# Mutating a minibinder against a Cytophagales methyltransferase domain-containing protein

The target is a methyltransferase domain-containing protein from Cytophagales.

Target sequence: MELSLAIRLIEKGIPPSSDSQTWMDLGAGKGLFTNALASLLPPNSTVYAIDKDPVALRGLTLSNAVITLKKLQKDFVSYDLDAIVANGVLMANALHYVSNKMVFLRQLKKHFSPGSRLIVVEYDTDRANAWVPYPIRYTSLQSLLEQSGFRAVAKMDETPSIFNNNLMYSAVAVYGDDR

Starting minibinder sequence: GLTYKEKKRLILRLGKDIHDEYAGSPSRKEAGEIVDALQEMLDDLKREHREENGEDDDDDDYYR

Predicted complex (target, then binder):
Amino acid sequence: MELSLAIRLIEKGIPPSSDSQTWMDLGAGKGLFTNALASLLPPNSTVYAIDKDPVALRGLTLSNAVITLKKLQKDFVSYDLDAIVANGVLMANALHYVSNKMVFLRQLKKHFSPGSRLIVVEYDTDRANAWVPYPIRYTSLQSLLEQSGFRAVAKMDETPSIFNNNLMYSAVAVYGDDR
Amino acid sequence: GLTYKEKKRLILRLGKDIHDEYAGSPSRKEAGEIVDALQEMLDDLKREHREENGEDDDDDDYYR
């Protein structure tokens, strides 16, 4: 996937603000979406790149020099996360590793304050394979997030996936009750 | 040769790299066919391992 496509998928989820932000990228891998996220954030923002694979993290760098990158070797599937409060969490190709998504979201919410955002990039399918063990369609994700204390759930964009006849989607949700 | 666990890790690693590289690509259909073939190889590898050892490998099969 090209960086420009990764940016297009998530850009509508980043709030327009000149204030610095703190984001967690869960399952950062080699850093494609980490770099996409960093390109969209205000100067002096911080991105926590979180992955259990130390080899991927070692090679991960940001092209955007005004963003602070912090690398954490942690397994987010097992809720092994530092006590970070974030303006947003990105889960690009990451939520499909979580079997019990409801229980996971209860733990994840500890990192959020009212108005914080969750961005999800996933396959719009029910078909699992070894690399996408617990897929979630957008309509199921929307229902799950609404039941988990998120509002303003929206699909931001779609792109063709490597799975025939399926799309990848990007979605955003805002944490907490609003008016 | 490679052990069962080493073969399994290589198959999982290759499929992960293809998912990351070719999502949204013009070559995504061909990449998807390769992933389907890797899934079949993984299933065959697990079947052979089960036949030799009398039980399935219940280790987590995902890679990220």

All structures and changes in binding described here are computed predictions, untested by experiment.

## Step 1. S27E

S27E gives a better predicted binder than the starting design and becomes the running best. Neither serine nor glutamate at this loop position keeps a lasting contact with the target, so the effect may be indirect. Elsewhere, binder His19 gains a hydrogen bond to target Tyr123, and binder Tyr63 a backbone hydrogen bond to target Ala130. Other contacts disappear, however, leaving the cause uncertain.

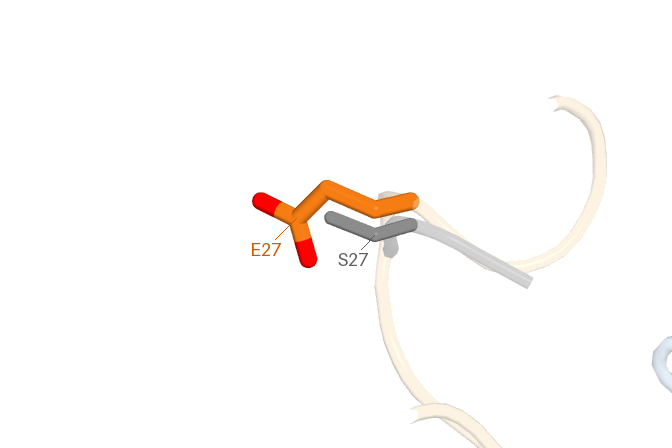
S27E, with the old side chain gray and the new one orange; target residues, blue in these close-ups, are too distant to appear here. In every panel, a dashed line is a polar contact in that particular model; the description keeps to bonds found in a majority of the models.

## Step 2. R64E

R64E ranks worse than the running best and is dropped. Arg64, which ends the binder's tail, forms a salt bridge with target Asp75 and rests against target Lys52 and Tyr97, despite sharing the lysine's charge. Glutamate holds none of these contacts, plausibly because Asp75 repels it. The neighboring binder Tyr63 also loses its hold on target Ala130 and Trp131.

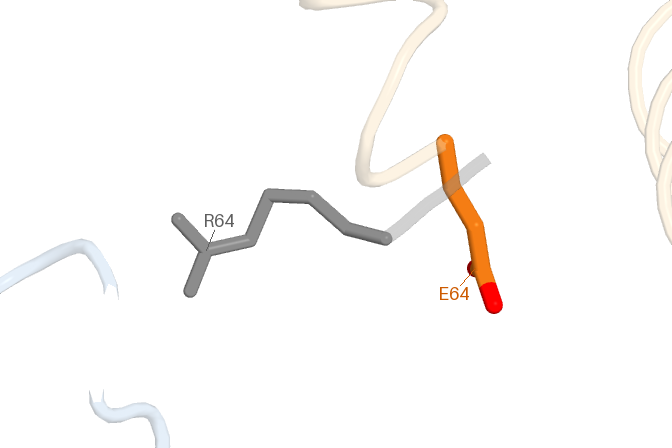
R64E, with the old binder overlaid on the new pose and no target residue near enough to draw.

## Step 3. R64Q

The calculation disfavors R64Q, so arginine stays. Glutamine lies against target Tyr97 but gives up the Asp75 salt bridge. Binder Tyr63 leaves target Ala130 and Trp131 for Lys52, Phe76 and Tyr97. Removing the positive charge beside Lys52 apparently does not repay the loss of arginine's contacts.

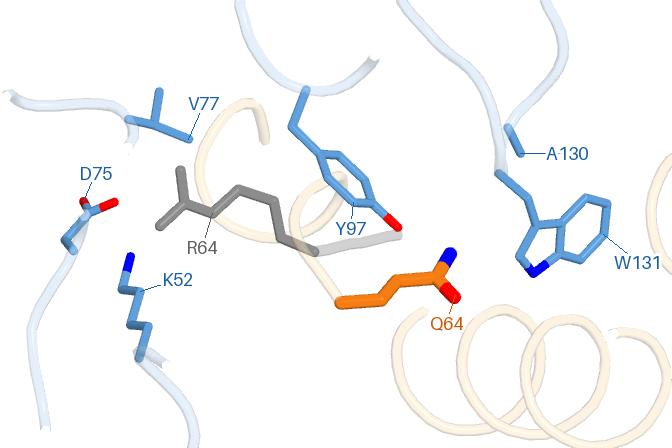
R64Q among target Lys52, Asp75, Val77, Tyr97, Ala130 and Trp131.

## Step 4. H19M + R28Q + Y62R

With H19M + R28Q + Y62R, the design is expected to be a stronger binder, and all three mutations are carried forward. In the binder's first helix, Met19 gives up histidine's hydrogen bond to target Tyr123, keeps contact with Ile162 and Phe163, and adds Trp131. A flexible, nonpolar side chain suits such hydrophobic neighbors.

In the second helix, Arg28 lay against target Pro160 and Ile162, whereas Gln28 hydrogen-bonds to the target backbone at Pro160 and Ser161. In the tail, Arg62 loses tyrosine's packing against target Tyr97, Ala130 and Pro133 and only grazes Lys52 and Val77. The helix changes look helpful, but no mutation can be credited individually.

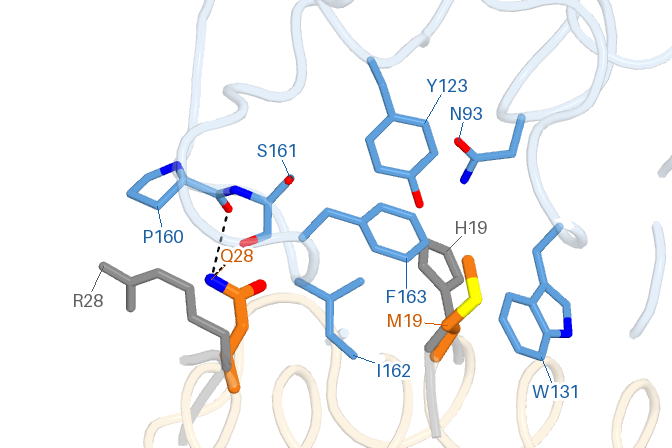
H19M and R28Q with target residues including Tyr123, Trp131, Pro160, Ser161, Ile162 and Phe163.

## Step 5. E33D

E33D leaves the ranking about the same and is not kept. Glu33, in the binder's second helix, has no stable partner on the target, while the shorter aspartate hydrogen-bonds to target Asn164. Such a bond may gain little if it merely replaces bonds to water.

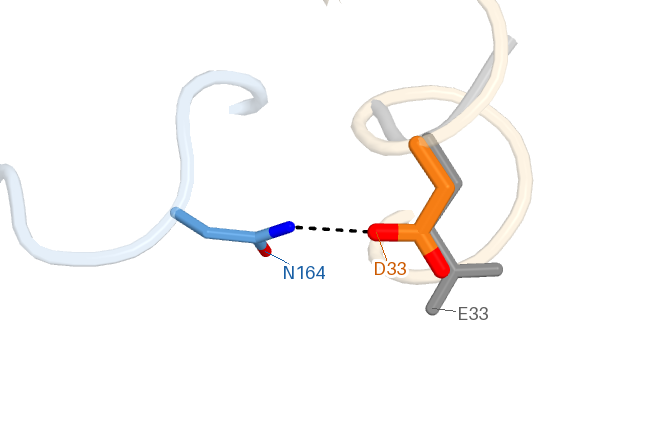
E33D beside target Asn164.

## Step 6. L12Y

L12Y is about as likely to bind as the running best, by the model, and leucine remains. Either residue at this first-helix position sits against target Ala130 and Trp131 and hydrogen-bonds to Trp131 through its backbone. The larger ring finds no new partner, which may explain the tie.

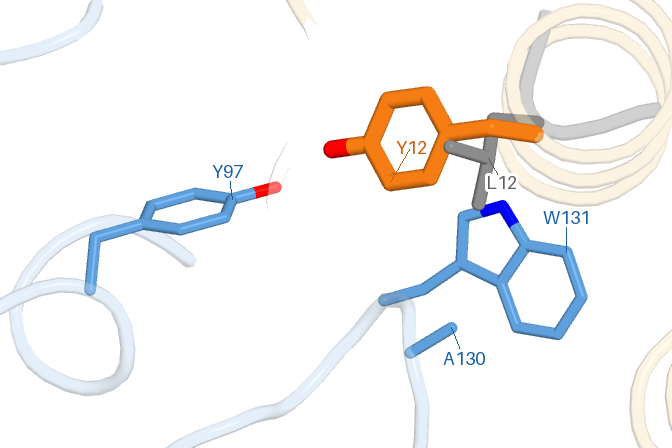
L12Y with target Tyr97, Ala130 and Trp131.

## Step 7. R64Y

R64Y is favored by the calculation and joins the running best. Just before this mutation, binder Arg64 is modelled in a salt bridge with target Asp51. Tyr64 instead nestles among target Lys52, Asp75, Phe76, Val77 and Tyr97, with a hydrogen bond to Asp75 and a backbone hydrogen bond to Lys52. Binder Tyr63 also regains its backbone bond to target Ala130.

Tyrosine seems to match this mixed site, offering a ring to the nonpolar surfaces and a donor to the carboxylate without placing a positive charge beside the lysine.

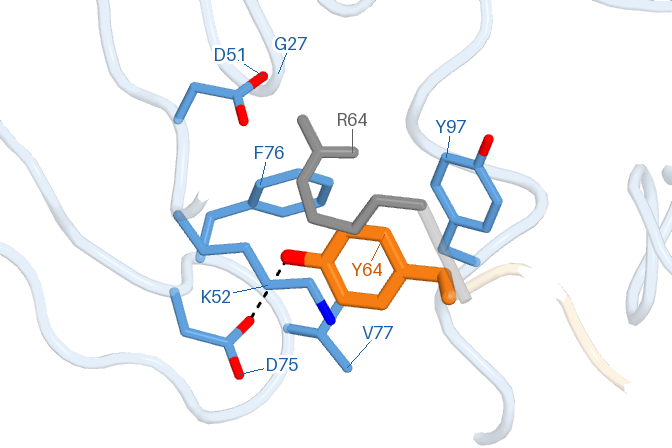
R64Y with target residues including Asp51, Lys52, Asp75, Phe76, Val77 and Tyr97.

## Step 8. G32L + D61E + Y63D

G32L + D61E + Y63D makes a poorer predicted binder and is discarded. In the binder's tail, Asp63 loses tyrosine's packing against target Tyr97 and Trp131 and its backbone bond to Ala130. Binder positions 32, in the second helix, and 61, in the tail, make at most glancing contact before or after. The binder also shifts, and its Met19 leaves target Ile162 and Phe163. Losing the aromatic ring is a plausible cause, though it is not tested alone.

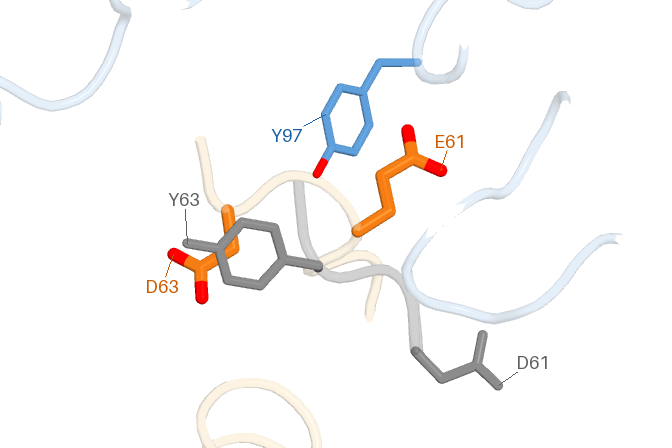
Y63D and D61E near target Tyr97, with the old binder overlaid on the new pose.

## Step 9. A31W + V35M + Q39L

A31W + V35M + Q39L ranks worse, and the running best stands. All three lie in the binder's second helix. Trp31 only brushes target Ile162, against which alanine fitted, while Met35 adds Ile162 to valine's contacts with target Trp131 and Phe163. Leu39 touches target Asn129 and Trp131 but cannot reproduce glutamine's hydrogen bond to the Ala130 backbone. Either the added bulk or the missing bond could be responsible.

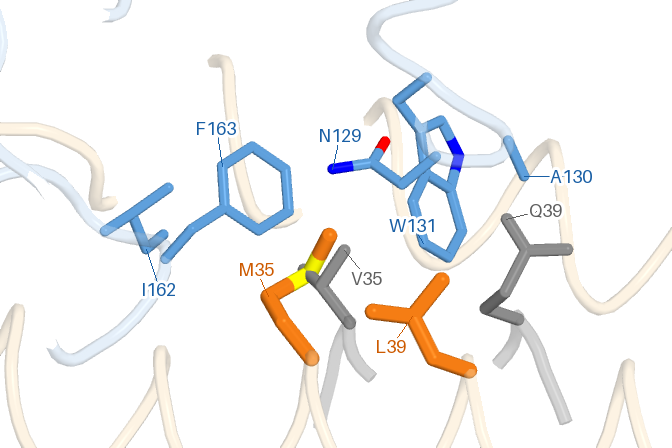
V35M and Q39L with target Asn129, Ala130, Trp131, Ile162 and Phe163.

## Step 10. Q39M

Q39M is expected to be a weaker binder and is set aside. Methionine keeps contact with target Asn129 and adds Trp131 and Phe163, but, like leucine, forfeits the bond to the Ala130 backbone. Binder Val35 also loses target Phe163, and binder Leu42 loses target Trp131. This isolated mutation suggests that a well-placed amide is worth more here than extra hydrophobic surface.

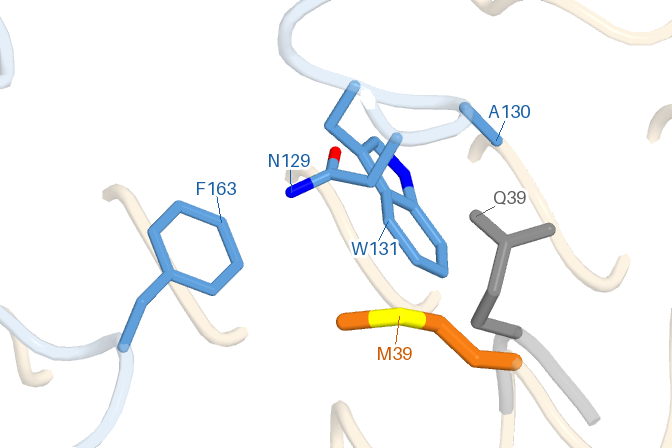
Q39M beside target Asn129, Ala130, Trp131 and Phe163.

## Step 11. R13Q + E21D + Y64W

The calculation has no clear preference between R13Q + E21D + Y64W and the running best, which is retained. Binder Trp64 preserves most of tyrosine's contacts, including the hydrogen bond to target Asp75, as suits another aromatic donor. In the binder's first helix, Gln13 loses a salt bridge to target Asp53, and Asp21 a backbone bond to target Met1. These changes may each be minor, or they may cancel.

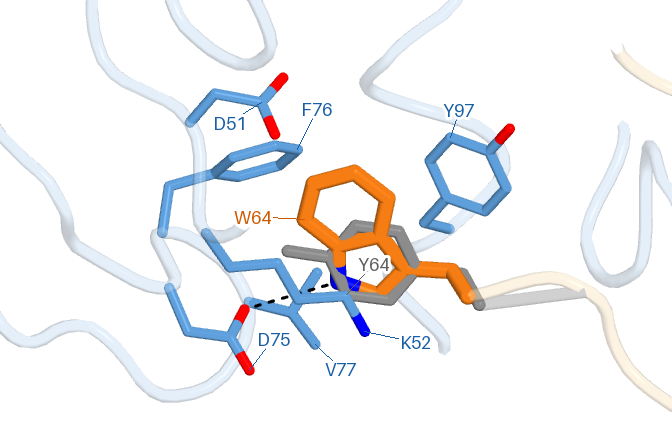
Y64W among target Asp51, Lys52, Asp75, Phe76, Val77 and Tyr97.

## Step 12. A23R + Q39E + Y64I

By the model, A23R + Q39E + Y64I is less likely to bind, and it is not adopted. In the loop between the binder's helices, Arg23 keeps alanine's backbone bond to target Met1 and reaches Asn93, Tyr123 and Met168. Binder Glu39 retains the bond to target Ala130 but introduces a charge. Binder Ile64, lacking both ring and side-chain donor, loses all of tyrosine's lasting contacts. That loss is a likely contributor, though the mutations cannot be separated.

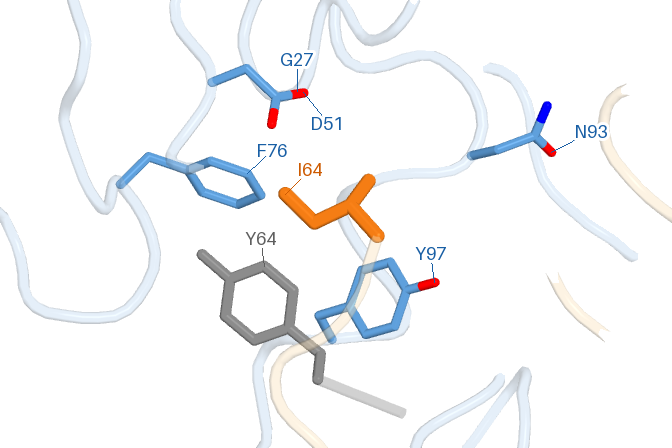
Y64I with target Gly27, Asp51, Phe76, Asn93 and Tyr97, the old binder overlaid on the new pose.

## Step 13. D17Y

D17Y is a comparable predicted binder, so aspartate stays. Both side chains at this first-helix position merely skim target Lys30. The salt bridge from binder Arg13 to target Asp53 disappears without evident cost, as in step 11, suggesting that it contributes little.

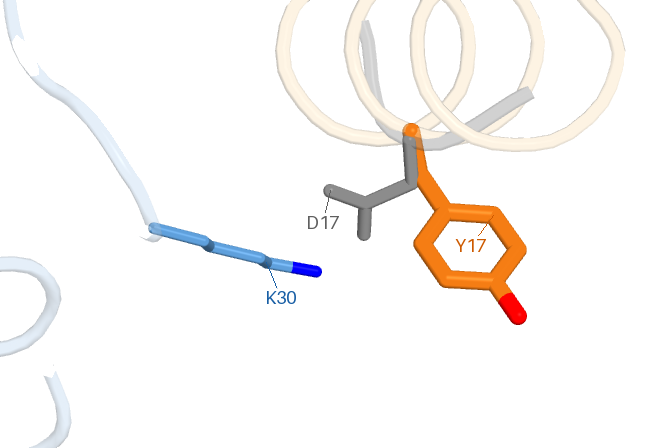
D17Y near target Lys30.

## Step 14. I18V

I18V ranks about level with the running best and is not carried forward. Isoleucine and valine at this position in the binder's first helix both make only marginal contact with target Ile162, so the deleted carbon probably does little at the interface.

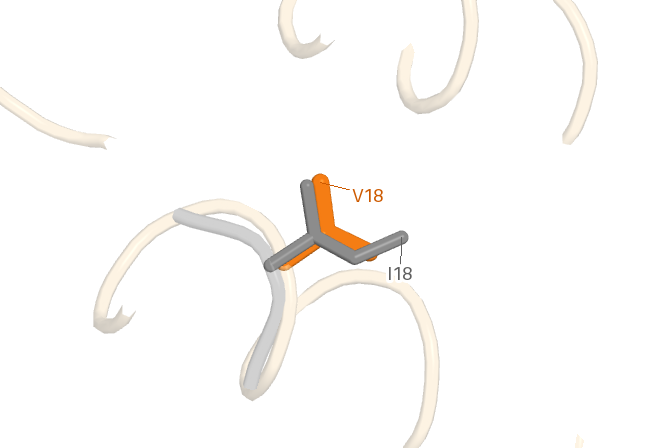
I18V, with no target residue within drawing distance.

## Step 15. D36L

Predicted binding is essentially unchanged by D36L, and the running best holds. In the binder's second helix, leucine settles against target Phe163, which aspartate scarcely reached. Meanwhile binder Ala31 loses target Ile162, and binder Glu21 and Ala23 lose contacts with target Met1, possibly offsetting the new packing.

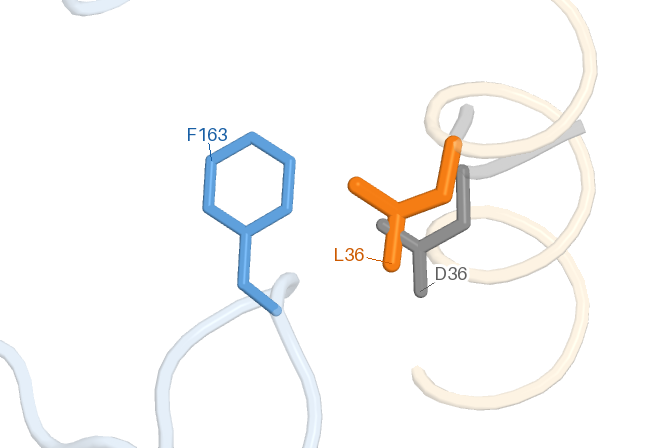
D36L beside target Phe163.

## The resulting design and what the target wants

The best design overall comes from step 7. It carries H19M + S27E + R28Q + Y62R + R64Y, ranks far better than the start, and has a confidently predicted interface.

Final sequence: GLTYKEKKRLILRLGKDIMDEYAGSPEQKEAGEIVDALQEMLDDLKREHREENGEDDDDDDRYY

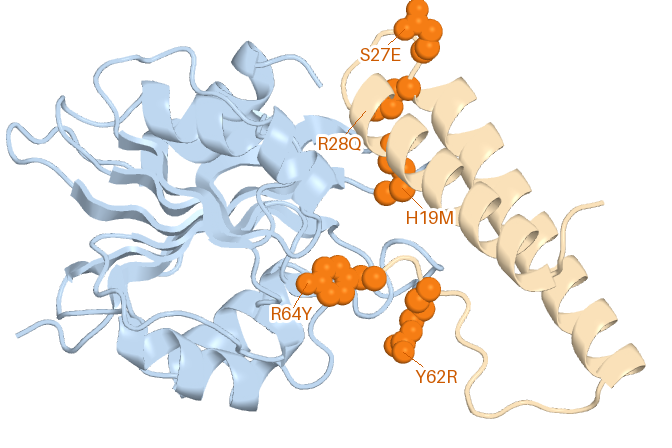
The final complex, with the target pale blue, the binder pale orange, and side chains that differ from the start as orange spheres.

The predictions favor nonpolar cover for target Trp131, Ile162 and Phe163, supplied by binder Leu12, Met19, Ala31, Val35, Leu38 and Leu42. Around this patch they favor hydrogen bonds to the target backbone: binder Gln39 to Ala130, and binder Gln28 to Pro160 and Ser161. Met19 and Gln28 are supported only jointly with Arg62, which contacts target Pro133 and Tyr134 in the final model. Binder Glu27 is preferred to serine for no clear structural reason.

In the binder's tail, the calculation favors an aromatic hydrogen-bond donor at position 64, facing target Asp75, Phe76 and Tyr97. Tyrosine has the clearest support, and tryptophan appears tolerated. Binder Tyr63, lying against target Tyr97 and Trp131, also seems worth keeping.

The predictions argue against glutamate or glutamine at binder position 64 and methionine at 39. They also disfavor combinations that include Ile64, Asp63 or Leu39. New contacts at positions 33 and 36, and larger side chains at 12 and 17, bring no predicted gain.